Mutations in a minibinder against phosphoribosylglycinamide formyltransferase

The target, phosphoribosylglycinamide formyltransferase: MKQLAIFVSGGGSNFRKIHGAVQSGEIPARVALVVTDKPQCPAADYARDEGIDVMHYPAPDMEPPALLRALEQADIDFIILAGYLKLVPSEVVRAYPRAMLNIHPALLPAFGGQGYYGRRVHEAVIVSGAKVSGVSVHFVDEEYDHGPIVAQVVVPVRHDDTPDALAKRVLKQEHRLYSKVVAALCRGEVRWREDGVPYVEPPIMLQDITK

The starting 94-residue minibinder: SVPTIQELSAMSPEERNKVLDELYELNLYSLQYMYYQMKRNGDDPALVAELKRLADYLEEEPVTRAEFFDLYVGFVEKHGLVERFNKILQEMAQ

Computed backbone of the complex, before any changes:
């Protein structure tokens, strides 16, 4: 049984969808640990209500080796970043090669990098005049700012979108895509090209990409 | 400190919407936290379910800042929860 650690800083909507998919058996895994810098956030409350251990990190007087030890003690196989707003320590990243995922609410490499968070991403997409946006799931590694992309889904931008409308349309696809990528990872369905670019086999099937 | 519901209600709609642009997530998370607190405390199940439906709607659906404010303030005022929500909001802001 694969052991997941979920890192969150806020509402945790992606985490909640992933956990629902774990409970239904779609993801053959267990959520063994939730890590948050905000122990009062709704995601942490959800985790405690579901009987999932919660670790406060970063916390006062807690150093990065304590995080890595906690992950090792919980036998964590994969780290899933789901709205975590703090840096993951380098030694944790190095300890989880090809085993740490992040999700970004745009079609990377566009609208990524420093300063592109949350609503700001969707504002930038609308201001740019882009006709499509989307979701990118990528691995986190020490050698790249974003790491290699494993899956993407396209989301249309409508001429009359507000940033909130676009954000909600993108978020619905985040929920669908992230759960499927995590499931594929846990089933051993992520493959790697010789040049280090991952892909999923069999391919992830998403309907309604034009909505 | 962050504005209370009463302070937000006293603002012009334009000023309030600007403040809520900055504090949207904090107010949404405070509403979600109140749901979990009330569930743990064994508050009226019908009230807890209504709060969950509201919080889910506000998280999932595109609403304007004016609609967001009207919906959650309407709920907490209707059910006598204004002081409870303001306390949670202050705690979440720390």
């Amino acid at each position: 049984m694969k052991q997941l650690a979920i890192f969150v800083s806020g509402g945790g909507s992606n985490f909640r969808k992933i956990h629902g998919a774990v409970q239904s058996g779609e993801i053959p895994a267990r959520v063994a640990l939730v890590v948050t810098d905000k122990p009062q956030c709704p995601a942490a409350d959800y985790a405690r209500d579901e009987g999932i251990d919660v670790m406060h990190y970063p916390a006062p007087d807690m150093e990065p080796p304590a995080l890595l030890r906690a992950l090792e003690q919980a036998d964590i196989d994969f780290i899933i970043l789901a709205g975590y707003l703090k840096l993951v320590p380098s030694e944790v990243v190095r300890a989880y090669p090809r085993a740490m995922l992040n999700i970004h609410p745009a079609l990377l490499p566009a609208f990524g990098g420093q300063g592109y968070y949350g609503r700001r991403v969707h504002e930038a997409v609308i201001v740019s005049g882009a006709k499509v946006s989307g979701v990118s799931v990528h691995f986190v590694d020490e050698e790249y700012d974003h790491g290699p992309i494993v899956a993407q889904v396209v989301v249309p931008v409508r001429h009359d979108d507000t940033p909130d409308a676009l954000a909600k349309r993108v978020l619905k696809q985040e929920h669908r895509l992230y759960s499927k990528v995590v499931a594929a990872l846990c089933r051993g369905e992520v493959r790697w090209r010789e040049d280090g670019v991952p892909y999923v086999e069999p391919p992830i099937m998403l309907q309604d990409i034009t909505k | 400190s962050v504005p209370t519901i009463q302070e937000l209600s006293a603002m012009s709609p334009e000023e309030r919407n600007k403040v809520l642009d900055e504090l949207y997530e904090l107010n949404l998370y405070s509403l979600q936290y109140m749901y979990y607190q009330m569930k743990r405390n064994g508050d009226d199940p019908a009230l807890v379910a209504e709060l969950k439906r509201l919080a889910d709607y506000l998280e999932e659906e595109p609403v304007t800042r004016a609609e967001f404010f009207d919906l959650y303030v309407g709920f907490v005022e209707k059910h006598g929860l204004v002081e409870r929500f303001n306390k949670i909001l202050q705690e979440m802001a720390q």

Binder helix 2 lay across target G10, G11, P42 and Y46 and the acidic D45 and D49. Helix 3, the following loop and the start of helix 4 met a more basic surface, including target R16, R119, K168 and K172. All structures and outcomes here were computed, and none was measured at the bench.

1. With Y29S and E61Y in place, the binder was predicted to bind far worse than the starting design, the first incumbent. Binder Y29 had rested against target G10, G11 and P42, while loop residue E61 paired with target K172. Lost bulk or lost charge could explain why the mutant had no reliable placement.

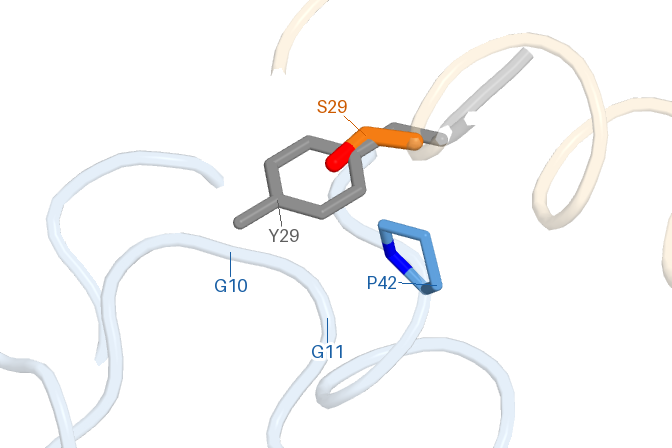
Y29S beside target G10, G11 and P42, with the old side chain gray, the new one orange and target residues blue. Each close-up shows one of several predicted models, with close polar atoms joined by dashes; the text follows the consensus of the predictions, so the two can differ.

2. The Y24D, E59D mutant showed greatly reduced predicted binding. Binder Y24, on helix 2, had hydrogen-bonded to target K168, and E59, on helix 3, had formed a salt bridge with target R16. Aspartates might have been too short to reach, but the modelled complex was too uncertain to tell.

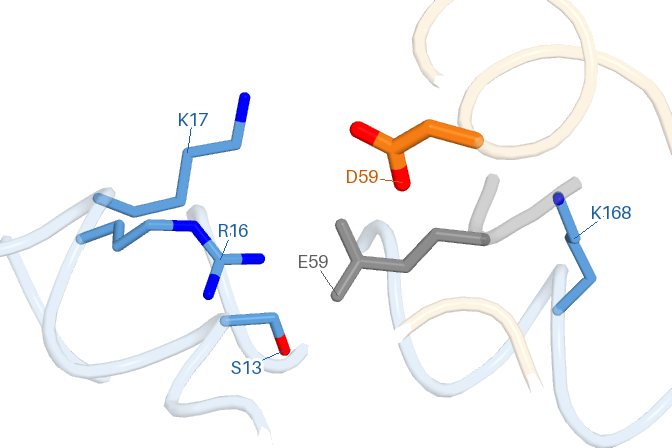
E59D with target S13, R16, K17 and K168.

3. The Y29F, E59A mutant was expected to bind far more weakly than the incumbent. It had no dependable pose. Phenylalanine kept the ring that had met target P42, whereas alanine could not pair with target R16, making E59A the likelier, though unproven, cause.

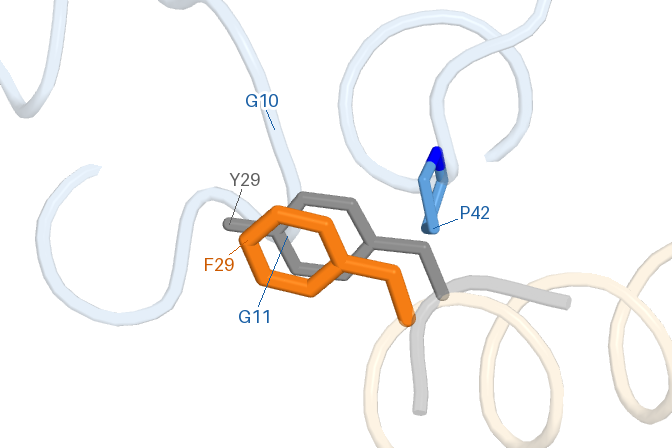
Y29F with target G10, G11 and P42.

4. With Q32H and E59D, modelled binding was far worse. Binder Q32, on helix 2, had leaned on target P42, where a rigid ring might fit poorly, and the acid facing target R16 was again shortened. Neither new side chain could be located with confidence.

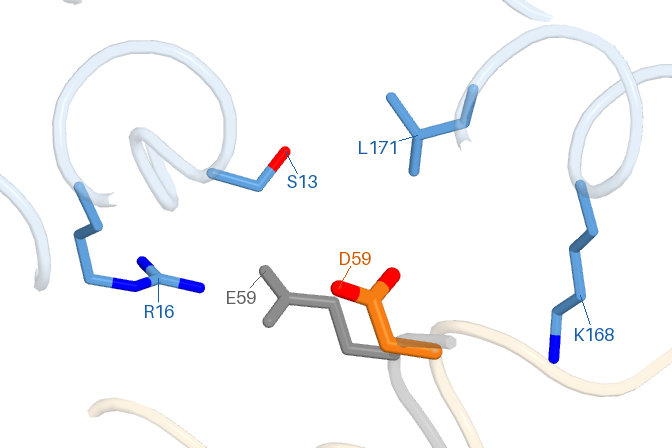
E59D with target S13, R16, K168 and L171.

5. The Y36I, E61Y mutant showed sharply reduced computed binding. Binder Y36, on helix 2, had covered target D45 and Y46, a surface that isoleucine might not span. The charge facing target K172 went too, and no clear binding mode remained.

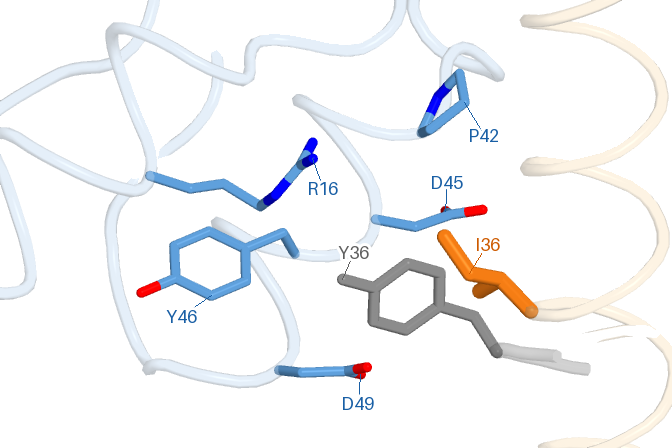
Y36I with target R16, P42, D45, Y46 and D49.

6. One would have expected the Q32D, V63F mutant to bind much more weakly. Binder Q32 had contacted target P42, while loop residue V63 only grazed target D164. A charge against proline or a bulky ring beside aspartate could each be costly, though no trustworthy pose emerged to show either.

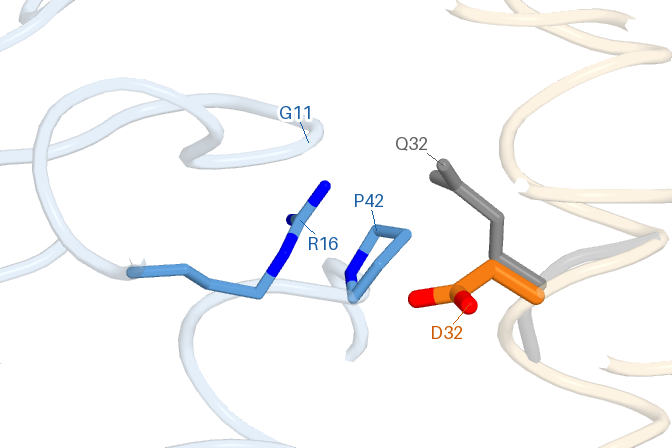
Q32D, overlaid on the incumbent's pose, with target G11, R16 and P42.

7. Carrying Y24H and E59M, the binder was predicted to bind far worse. Methionine has roughly glutamate's length but offered no charge to target R16, and histidine may have fallen short of target K168. The new contacts could not be established.

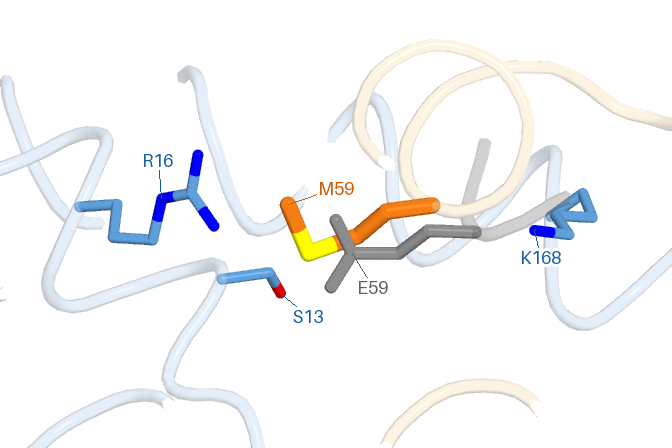
E59M with target S13, R16 and K168.

8. The Y29R, L58Y mutant showed a large drop in predicted binding. Binder L58, on helix 3, had made a backbone hydrogen bond with target K168. A larger ring might have disturbed that, or arginine might have suited the target's glycines and P42 poorly; the uncertain pose left both possible.

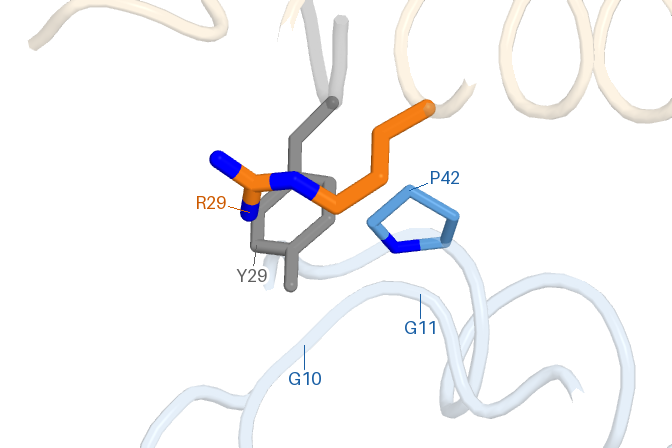
Y29R with target G10, G11 and P42.

9. The Y24D, E61Q mutant was expected to bind more weakly than the incumbent. It replaced side chains that had engaged target K168 and K172 and lacked a convincing placement. The loss was milder than when Y24D accompanied E59D, hinting that binder E59 mattered more than E61.

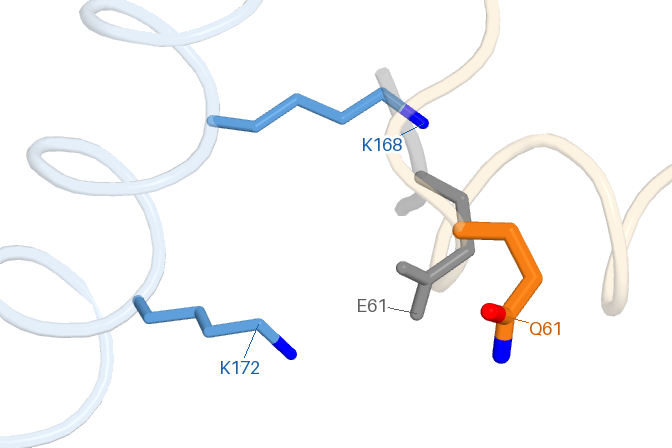
E61Q with target K168 and K172.

10. With K39R and E91Y in place, computed binding was worse. Binder K39, on helix 2, had paired with target D49, and E91, on helix 5, had brushed target Q40. Arginine kept the positive charge, so the old contacts gave no obvious explanation, and the new ones were unresolved.

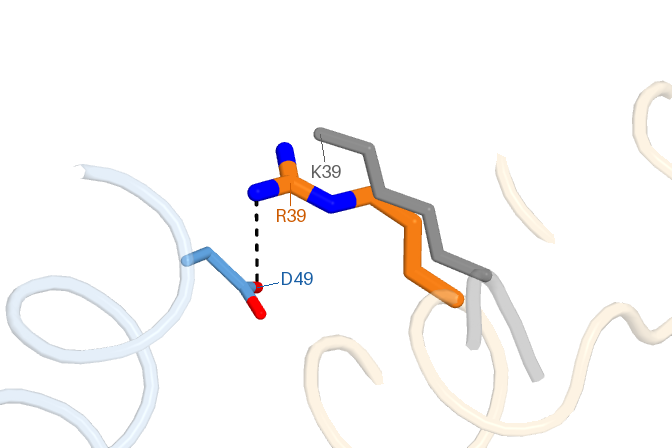
K39R with target D49.

11. The Y36H, K39L mutant showed strongly reduced modelled binding. It shrank the ring that had lain on target D45 and Y46 and removed the charge paired with target D49. Together these probably loosened helix 2, and the binder found no settled position.

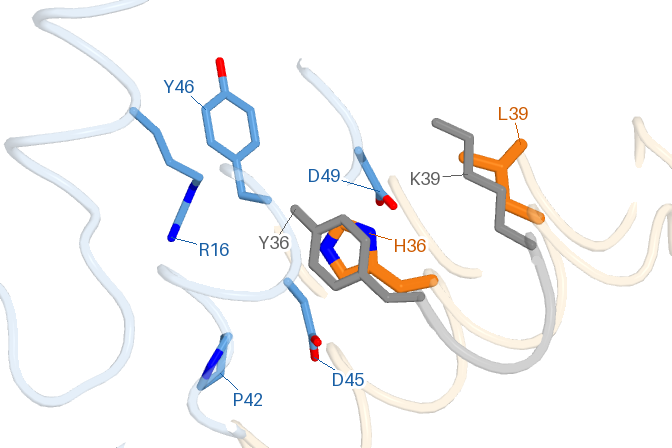
Y36H and K39L with target R16, P42, D45, Y46 and D49.

12. One would have expected the Q6E, Y29D mutant to bind more weakly, so the starting design remained the incumbent. Binder Q6, on helix 1, had no consistent target contact. Suspicion therefore fell on placing a carboxylate against the target's glycines and P42, although the pose was too doubtful to confirm it.

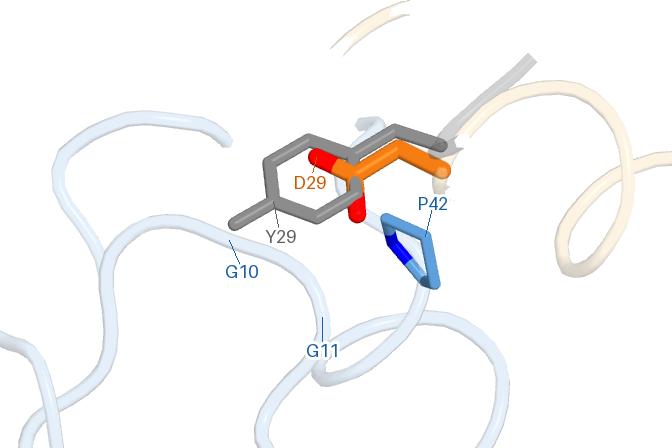
Y29D with target G10, G11 and P42.

13. With Y29I and R65Q, the binder was predicted to bind better, and it became the incumbent. Binder I29 kept a nonpolar contact with target P42 but left the glycines. On helix 4, Q65 gave up a salt bridge to target D164 while removing a positive charge near target R119. Elsewhere, binder Y36 gained contact with target D49, binder Y33 loosened from target D45, and binder E59 lost its backbone hydrogen bond with target K168. Either a better fit on the proline or reduced repulsion could have produced the gain.

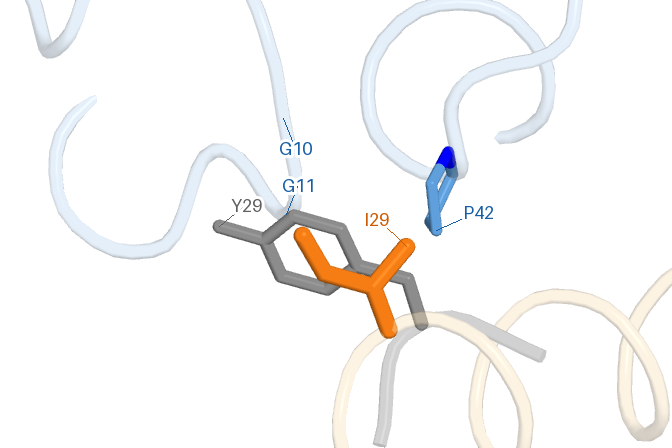
Y29I with target G10, G11 and P42.

14. The T4S, Y33R mutant showed greatly improved predicted binding and was carried forward. Binder Y33, on helix 2, had only skimmed target Q40, P42 and D45. Arginine lay against target Q40 and D45, hydrogen-bonding to the backbone of the former and forming a salt bridge with the latter, despite the like charge of target R48 nearby. Binder R40 also gained a salt bridge to target D49. Binder position 4 made no lasting contact before or after, so Y33R was the probable source, though it was never tested alone.

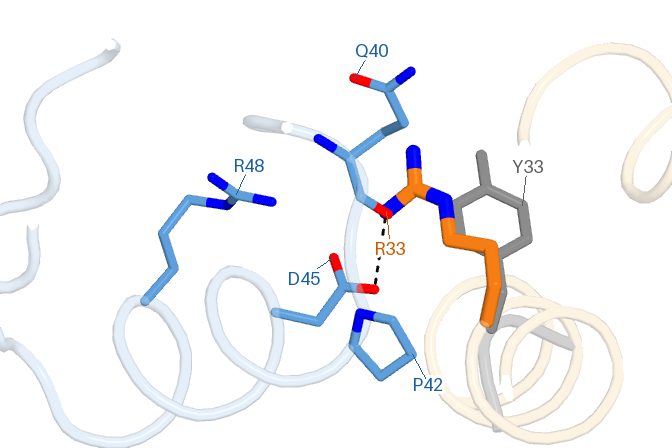
Y33R with target Q40, P42, D45 and R48.

15. The D43E, Q65R mutant was expected to bind about as tightly as the incumbent and was not kept. Binder loop position 43 stayed off the interface. Restoring binder R65 brought back both the salt bridge to target D164 and the proximity to target R119, which perhaps cancelled. That pointed tentatively to Y29I for the earlier gain, although the background now differed.

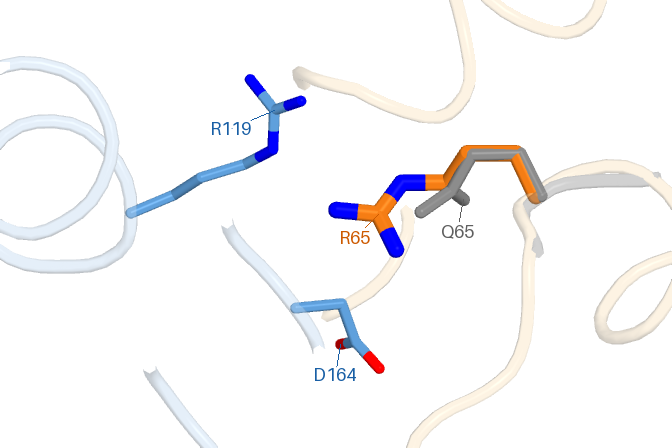
Q65R with target R119 and D164.

16. With E61T and Q65N in place, modelled binding was about the same, and the incumbent stood. Binder E61 by now made a backbone hydrogen bond with target K168 rather than a salt bridge to target K172, and threonine preserved it. Binder N65 lost only a glancing contact with target R119.

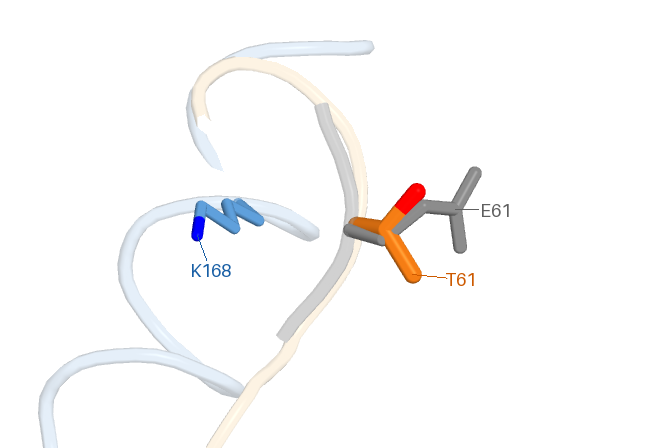
E61T with target K168.

17. The E59K, E61R mutant showed far weaker predicted binding and was dropped. Binder E59 had still been paired with target R16, and binder E61 had sat by target K168. Reversing both charges probably caused repulsion from this basic surface, and no credible pose survived.

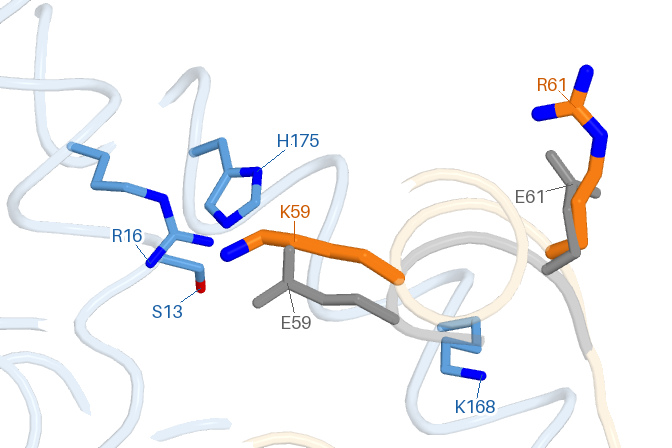
E59K and E61R, overlaid on the incumbent's pose, with target S13, R16, K168 and H175.

18. One would have expected the E60V, E91D mutant to bind about as tightly as the incumbent, which stayed in place. At binder position 60, on helix 3, valine grazed target K168 and K172 much as glutamate had. Binder D91 lost a faint contact with target Q40, and binder R40 lost its salt bridge to target D49, without evident net cost.

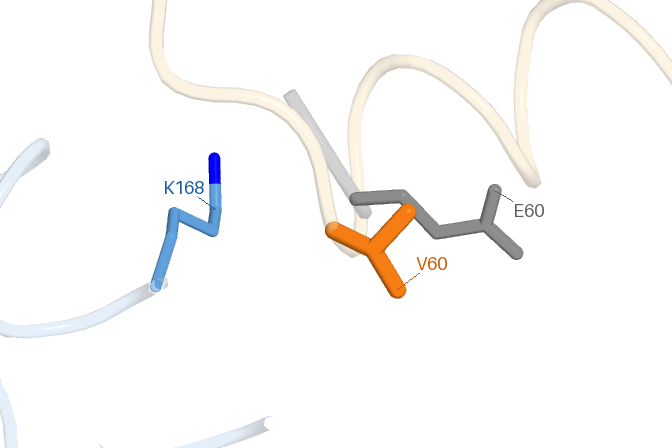
E60V with target K168.

The best design was mutant 14, carrying T4S, Y29I, Y33R and R65Q. It had a confidently modelled interface and was predicted to bind far better than the start.

Its sequence: SVPSIQELSAMSPEERNKVLDELYELNLISLQRMYYQMKRNGDDPALVAELKRLADYLEEEPVTQAEFFDLYVGFVEKHGLVERFNKILQEMAQ

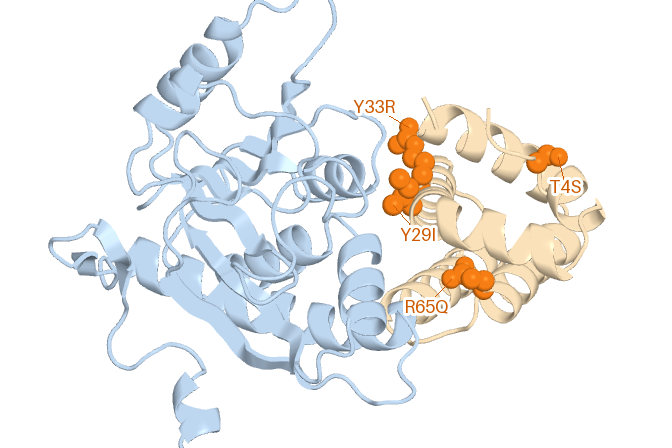
The final complex, with the target pale blue, the binder pale orange and the side chains changed by T4S, Y29I, Y33R and R65Q as orange spheres.

The predictions favored a binder matched to both charged regions of the site. On helix 2, that meant basic R33, K39 and R40 facing target D45 and D49, nonpolar I29 and neutral Q32 against target P42, and the broad ring of Y36 over target P42, D45, Y46 and D49. Toward the basic region, they favored binder E59 paired with target R16, and binder Y24 hydrogen-bonded to target D164 and K168. Binder L58, E61 and V63 added backbone hydrogen bonds there, while binder P62 rested on target A165 and binder M92 on target Q40 and C41.

Binder positions 43, 60, 61, 65 and 91 tolerated some substitutions. The predictions disfavored every mutant that replaced binder E59, even with aspartate, along with those that put a charge at position 29, shrank Y24 or Y36, or altered Q32. Because the mutations always came in pairs, these preferences for individual positions remained inferences.